Tuning a nanobody against a Zona occludens toxin domain protein

The target is a Zona occludens toxin N-terminal domain-containing protein from Bacillota: MSKGYAISIYFGVPGSGKTTFAAYLAKRDLKKKKRVWSNVPITGTYQLDPQTDIGNYMICDGRVIIDEAGIEYNNRNFKNFSDKQNYFYKYHRHNQLDIDIFSQGYDDMDKKLRILAQKLYVVKKSLIPFFVVRKSIKKRVGINEVTKEIIDEYYFVPFSSKYIFAPTLWKMFNTYSRRELPQKDWSVW

The starting nanobody, our binder, is: QVQLQESGGGLVQAGGSLRLSCAASGNISGIGRTGWYRQAPGKERELVAGIYRSGRIVYADSVKGRFTISRDNAKNTVYLQMNSLKPEDTAVYYCAVLVRDPDDEDLYYDYWGQGTQVTVSS

Structure prediction before any mutation:
Amino acid sequence: MSKGYAISIYFGVPGSGKTTFAAYLAKRDLKKKKRVWSNVPITGTYQLDPQTDIGNYMICDGRVIIDEAGIEYNNRNFKNFSDKQNYFYKYHRHNQLDIDIFSQGYDDMDKKLRILAQKLYVVKKSLIPFFVVRKSIKKRVGINEVTKEIIDEYYFVPFSSKYIFAPTLWKMFNTYSRRELPQKDWSVW
Amino acid sequence: QVQLQESGGGLVQAGGSLRLSCAASGNISGIGRTGWYRQAPGKERELVAGIYRSGRIVYADSVKGRFTISRDNAKNTVYLQMNSLKPEDTAVYYCAVLVRDPDDEDLYYDYWGQGTQVTVSS
Repeated sequence: MSKGYAISIYFGVPGSGKTTFAAYLAKRDLKKKKRVWSNVPITGTYQLDPQTDIGNYMICDGRVIIDEAGIEYNNRNFKNFSDKQNYFYKYHRHNQLDIDIFSQGYDDMDKKLRILAQKLYVVKKSLIPFFVVRKSIKKRVGINEVTKEIIDEYYFVPFSSKYIFAPTLWKMFNTYSRRELPQKDWSVW
Repeated sequence: QVQLQESGGGLVQAGGSLRLSCAASGNISGIGRTGWYRQAPGKERELVAGIYRSGRIVYADSVKGRFTISRDNAKNTVYLQMNSLKPEDTAVYYCAVLVRDPDDEDLYYDYWGQGTQVTVSS
């Protein structure tokens, strides 16, 4: 692409291969000697805290990966999208940044962030073992047939599938992690 | 840039056998995996068998012991030998390949054949 800088949103359920695809994007850019920031542990990337770093520190000339965006940018808490963060995302091309946002659910993310995205994708495990597939989607206006309300409908773009061979990427991240919580001696009934 | 031609489908009685062929032509040097898939009316497409460039083979549980995938590298052809056929094996069978991007070792594109009908009568 001649300009190259975009905000992209990747949707997928847990176990869909979202983190594998994030690692692919990081690996590709790191091989080109570009800087990559990530809020999740992906080998070779800078550690990013989206709540405290975005809008407050210089982040430019590279790629920003934000996983679990529905948790990071929940519309219903005080960690909502600040004016500084809004400016950062709106003007990401001035900072020569590609921004990749990974989420399980579309409705869990801040609306301002959703409307800034130029590219939308679904990531899922393919029918072909060891491959993760990314498919392009687009938004169109639809009508709920029962309520007659205007809604957003999403459709797959034909011939847009891209497959990533996952095993070469698994060493770059930890798929399973546990929150450190106290142990309890559970009683059995 | 890869063309796939399936052949060998048809009508067969239960307990019978068929051999499907998938011949690849065009820009075939990057093929990393070839597989057979099937889709019965009203059902989703499913993996039947696959063979990787390395020679690793995968089968769906429903066909293990009855179907055998094999490869002839000289002819760029992958075969599916289907034995002990059952009426529930009735479907359109598709050959598909994943072809590696020459500039990105992790990236693959899929190419599909047109499909060949297999009908197993009781």

The site on the target combines a helix (Tyr24, Lys27, Arg28, Lys31), a mostly hydrophobic stretch (Leu127 to Phe131) and a strand (Lys162 to Phe165). Numbering is sequential along each chain, with no antibody scheme, and all mutations are in the binder. Every structure and effect on binding here is a computed estimate, not a measurement.

1. What does D106Y do to predicted binding? Result: It weakens it greatly. The binder's Asp106, in CDR3, lies against the target's Tyr24, forms a salt bridge with Lys27, and hydrogen-bonds to Thr168 and, backbone to backbone, to Phe165. The candidate has no reliable pose, possibly because neutral tyrosine gives up the salt bridge.

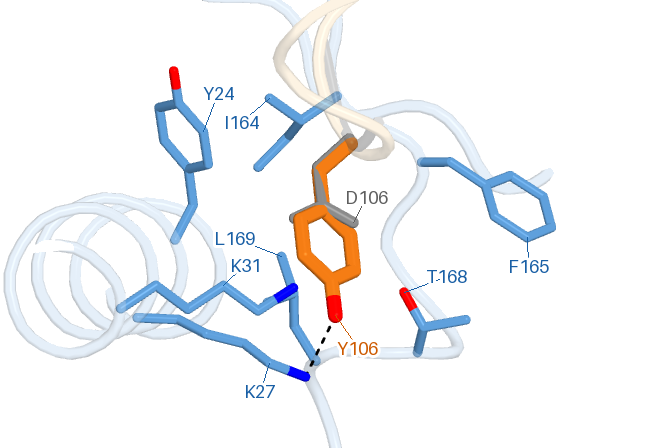
D106Y near the target's Tyr24, Lys27 and Thr168, with the old side chain gray, the new one orange and target residues blue. The close-ups each come from a single predicted structure, whose polar contacts are dashed; the text follows the consensus of the predictions, so the two can differ.

2. Suppose we swap in D101T. Would that be a predicted upgrade? Result: No, a downgrade. The binder's Asp101, in CDR3, has no lasting target contact, so contacts do not explain why threonine leaves the pose uncertain.

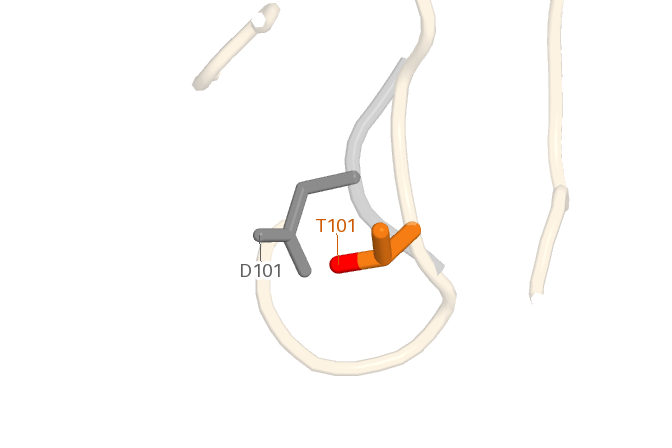
D101T, with no target residue near enough to draw.

3. Does D101T/D106Y leave modelled binding better or worse than in the best design so far? Result: Much worse. Each mutation has already lost ground alone. Together they strip two negative charges from CDR3, and no dependable pose emerges.

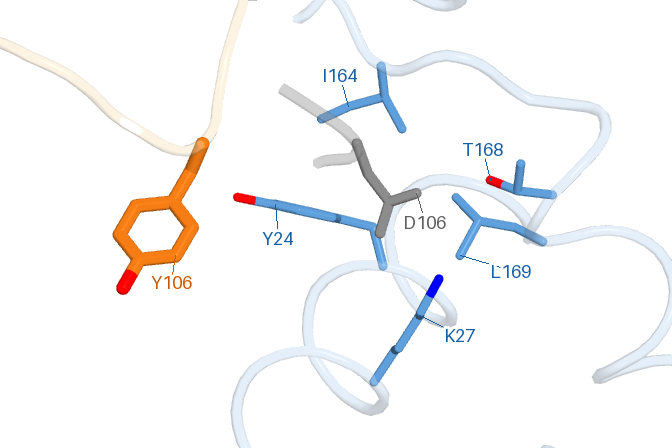
D106Y, overlaid on the earlier pose, near the target's Tyr24, Lys27 and Thr168.

4. Is the R100K candidate predicted to bind more tightly or more loosely? Result: Neither; it should bind about as well. The mutation keeps a positive charge in CDR3, and neither arginine nor lysine steadily touches the target.

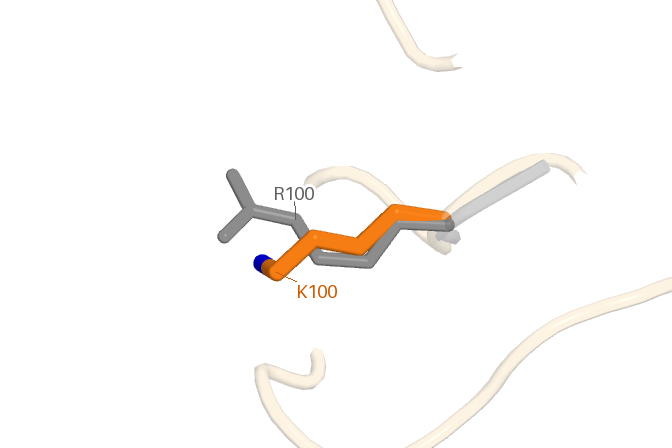
R100K, with no target residue close enough to show.

5. Would Y108K hurt the binder's predicted grip? Result: Yes, badly. The binder's Tyr108, in CDR3, rests against the target's Phe131 and Tyr163 and pairs its backbone with that of Tyr163. With lysine the pose becomes uncertain, presumably because a flexible, charged chain is a poor substitute for a ring among aromatics.

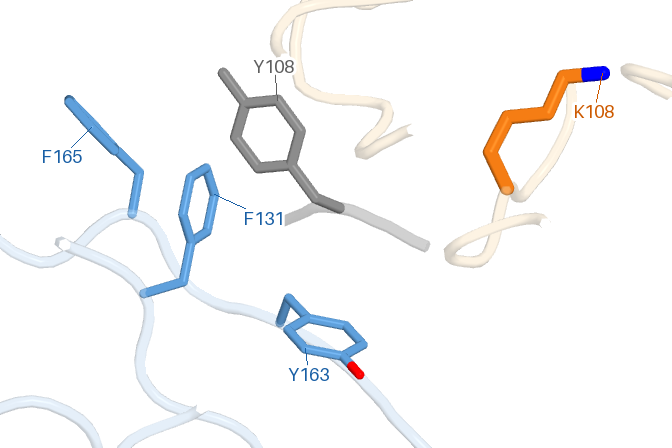
Y108K, overlaid on the earlier pose, beside the target's Phe131, Tyr163 and Phe165.

6. Is predicted binding diminished in I28T/D106Y? Result: Yes, greatly. The binder's Ile28, in CDR1, has no regular target contact, while the Asp106 salt bridge is again removed. The pose is unresolved, as with D106Y alone, so threonine offers no apparent rescue.

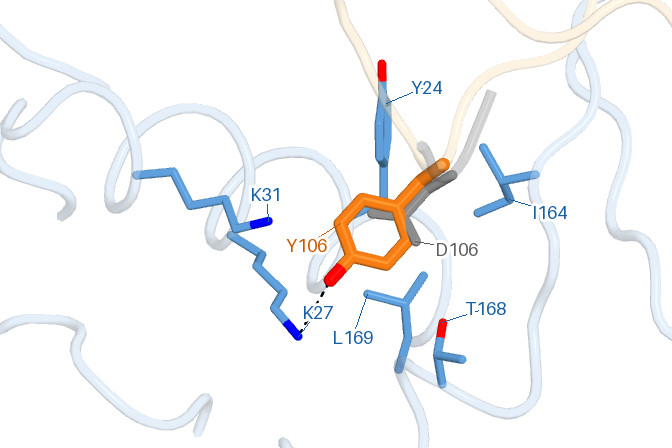
D106Y beside the target's Tyr24, Lys27 and Lys31.

7. What does G32S do to computed binding? Result: Nothing notable; it holds steady. Neither glycine nor serine at this CDR1 position keeps contact with the target, and the small added side chain seems tolerated.

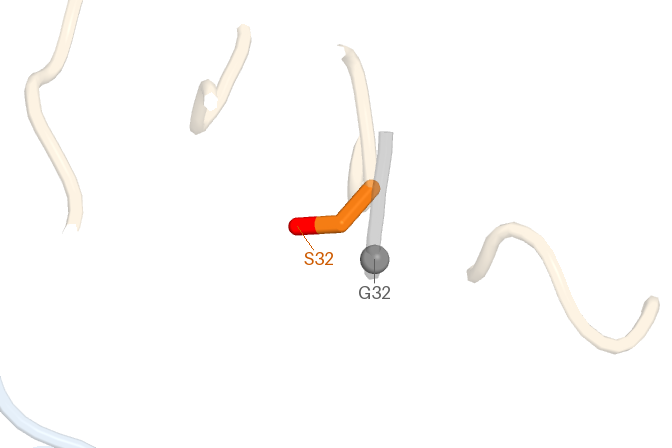
G32S, with no target residue within drawing range.

8. Suppose we try L98V. Would predicted binding get an upgrade? Result: No, a large downgrade. The binder's Leu98, in CDR3, nestles against the target's Ile128, Phe131 and Tyr163. Valine yields no trustworthy pose, perhaps because it is too short to reach across this hydrophobic patch.

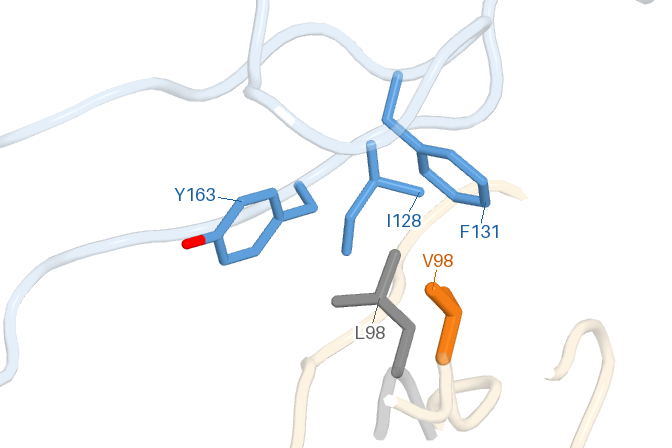
L98V facing the target's Ile128, Phe131 and Tyr163.

9. Does Y109E/D110H make modelled binding better or worse? Result: Far worse. In CDR3, Tyr109 leans on the target's Lys162, while Asp110 touches and hydrogen-bonds to the target's Tyr163. Glutamate might seem a natural partner for lysine, yet the candidate has no settled pose. Either mutation, or both, could be responsible.

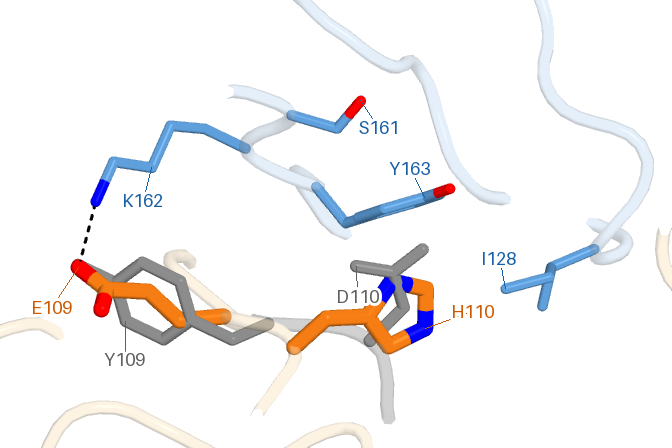
Y109E/D110H near the target's Ser161, Lys162 and Tyr163.

10. Should we expect L98I to bind more tightly or more loosely? Result: More loosely, by prediction, though the drop is smaller than with valine. The pose is again unreliable. Isoleucine matches leucine in size but branches nearer the backbone, which suggests that shape also matters against the target's Ile128, Phe131 and Tyr163.

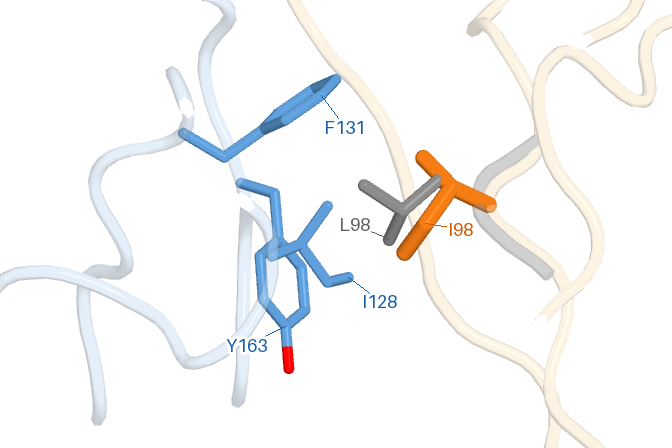
L98I next to the target's Ile128, Phe131 and Tyr163.

11. Would L98A hurt the modelled grip? Result: Yes, severely. Alanine keeps only a methyl group where leucine meets the target's hydrophobic patch, and no convincing pose remains. As with valine, lost reach is the likely cause.

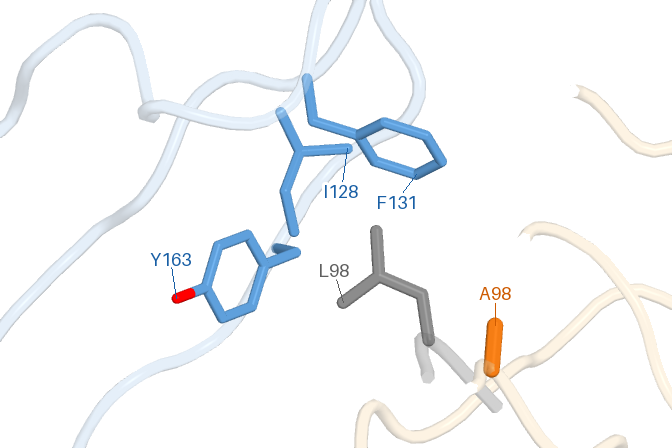
L98A, overlaid on the earlier pose, with the target's Ile128, Phe131 and Tyr163.

12. Does L107D diminish predicted binding? Result: Yes, sharply. The binder's Leu107, in CDR3, lies along the target's Lys162, and aspartate leaves the pose in doubt. Lysine has a long hydrocarbon stem beneath its charge, and covering that stem may matter more here than offering an opposite charge.

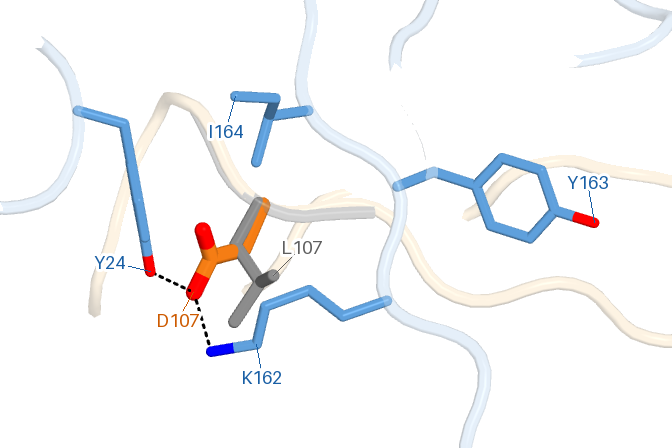
L107D near the target's Tyr24, Lys162 and Ile164.

13. What does R33Y do to predicted binding? Result: It strengthens it greatly, and this candidate becomes the best design so far. Both arginine and tyrosine at this CDR1 position touch the target's Ile128, but an uncharged ring plausibly suits that greasy side chain better. The binder's Tyr37 also gains contact with the target's Leu127, and its Tyr52 with Phe131, suggesting a snugger fit along this stretch.

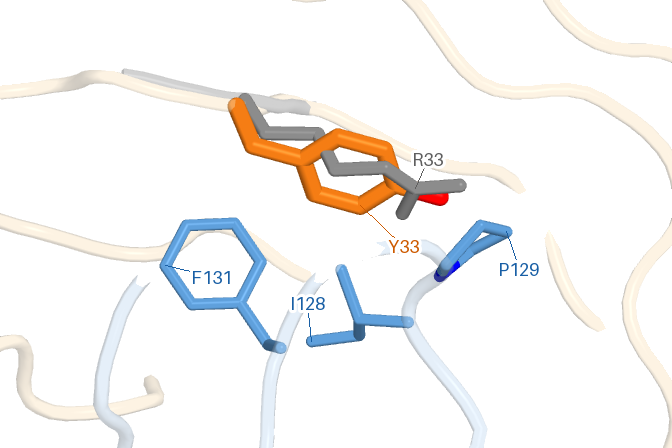
R33Y beside the target's Ile128, Pro129 and Phe131.

14. Suppose we add I28T to the design now carrying Tyr33. Is that a predicted upgrade? Result: No, more of a wash. Neither side chain makes lasting contact with the target, and the binder keeps Ile28.

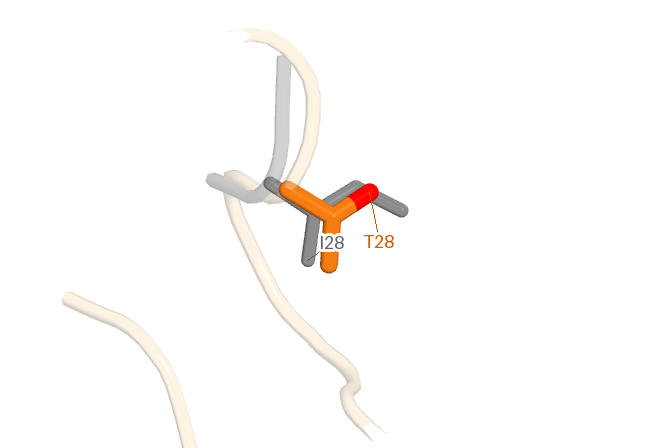
I28T, with no target residue near enough to appear.

15. Does L98F/D104E leave computed binding better or worse than in the best design so far? Result: Much worse. Like leucine, the binder's Phe98 meets the target's Ile128, Phe131 and Tyr163. In CDR3, Glu104 keeps the aspartate's hydrogen bond to the target's Tyr24 but rests against Arg28 instead of Tyr24. The binder's Tyr37 and Leu107 even gain contact with the target's Ile128 and Tyr24, respectively. These contacts do not explain the loss, and neither mutation is tested alone.

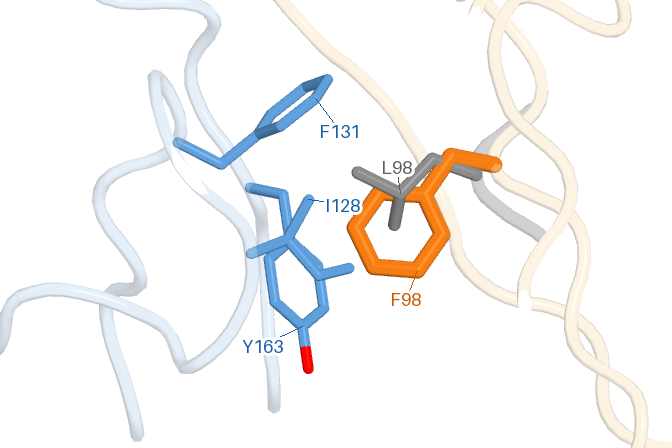
L98F among the target's Ile128, Phe131 and Tyr163.

16. Is D106Y/Y109Q predicted to bind more tightly or more loosely? Result: More tightly, making it the best design so far. The binder's Tyr106 gives up the aspartate's salt bridge and hydrogen bonds and lies across the target's Tyr24, Lys27 and Arg28. Gln109 hydrogen-bonds to the target's Lys162, where tyrosine only rested against it. Elsewhere, the binder's Asp101 and Asp104 gain salt bridges to Lys162 and Arg28, respectively, and its Leu107 reaches Tyr24, while its Glu105 loses the bridge to Lys27. D106Y fared poorly before, so its effect may depend on Tyr33, Gln109 or both; neither new mutation can take sole credit.

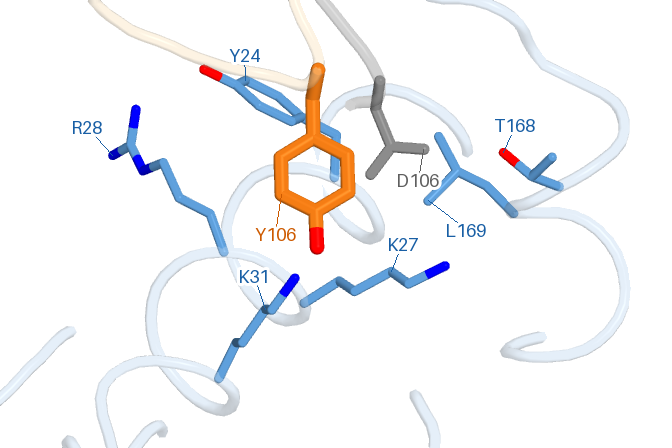
D106Y alongside the target's Tyr24, Lys27 and Arg28.

17. Would Y33R/Y106I hurt the predicted grip? Result: Yes, considerably, and no firm pose is found. The binder loses one ring against the target's Ile128 and another against its helix. Returning to arginine undoes an earlier gain and probably contributes, but isoleucine's share cannot be separated out.

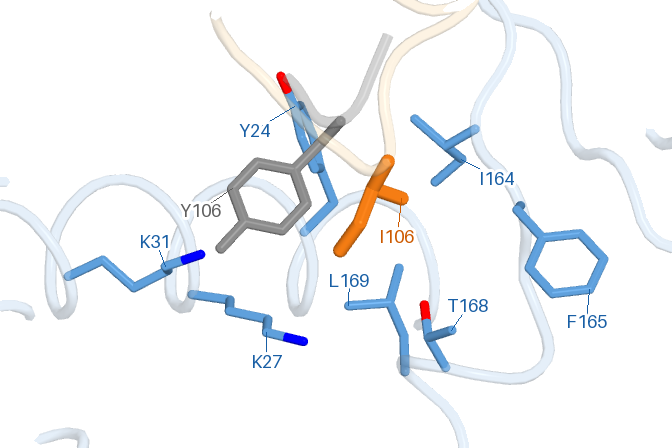
Y106I near the target's Tyr24, Lys27 and Lys31.

The best design overall carries R33Y/D106Y/Y109Q. It has a confidently modelled interface and is predicted to bind far better than the start. Its sequence is: QVQLQESGGGLVQAGGSLRLSCAASGNISGIGYTGWYRQAPGKERELVAGIYRSGRIVYADSVKGRFTISRDNAKNTVYLQMNSLKPEDTAVYYCAVLVRDPDDEYLYQDYWGQGTQVTVSS

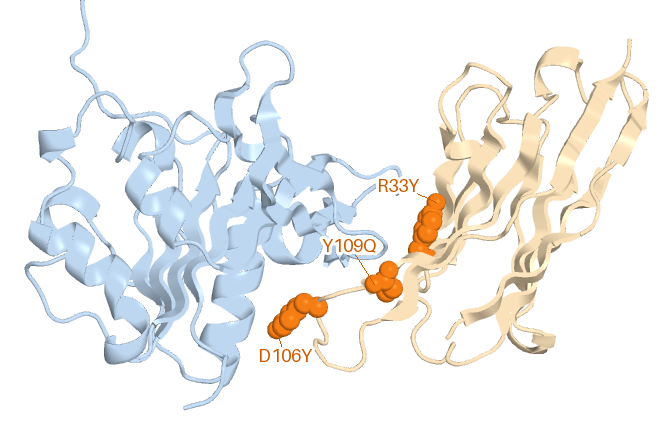
The final complex, with the target pale blue, the binder pale orange and side chains that differ from the start as orange spheres.

What does this target want? The predictions favor hydrophobic cover for its Ile128, Phe131 and Tyr163: tyrosine at binder positions 33 and 108, and leucine at 98. The binder's Tyr37, Leu47, Tyr52 and Arg56 line the neighbouring loop, though they are never varied.

Along the target's strand, the favored design has Leu107 and a hydrogen-bonding Gln109 at Lys162, with Asp110 at Tyr163. Its acidic Asp101, Asp104 and Glu105 pair with the target's Lys162, Arg28 and Lys31, respectively. Tyrosine at binder position 106 covers the helix, but is favored only alongside Tyr33 and Gln109; in the starting design, aspartate does much better.

The predictions argue against shortening or rebranching the binder's Leu98, replacing Asp101 with threonine, or putting aspartate at 107, lysine at 108 or arginine at 33. The pairs Y109E/D110H and L98F/D104E are also disfavored, while the mild changes tried at binder positions 28, 32 and 100 make little difference.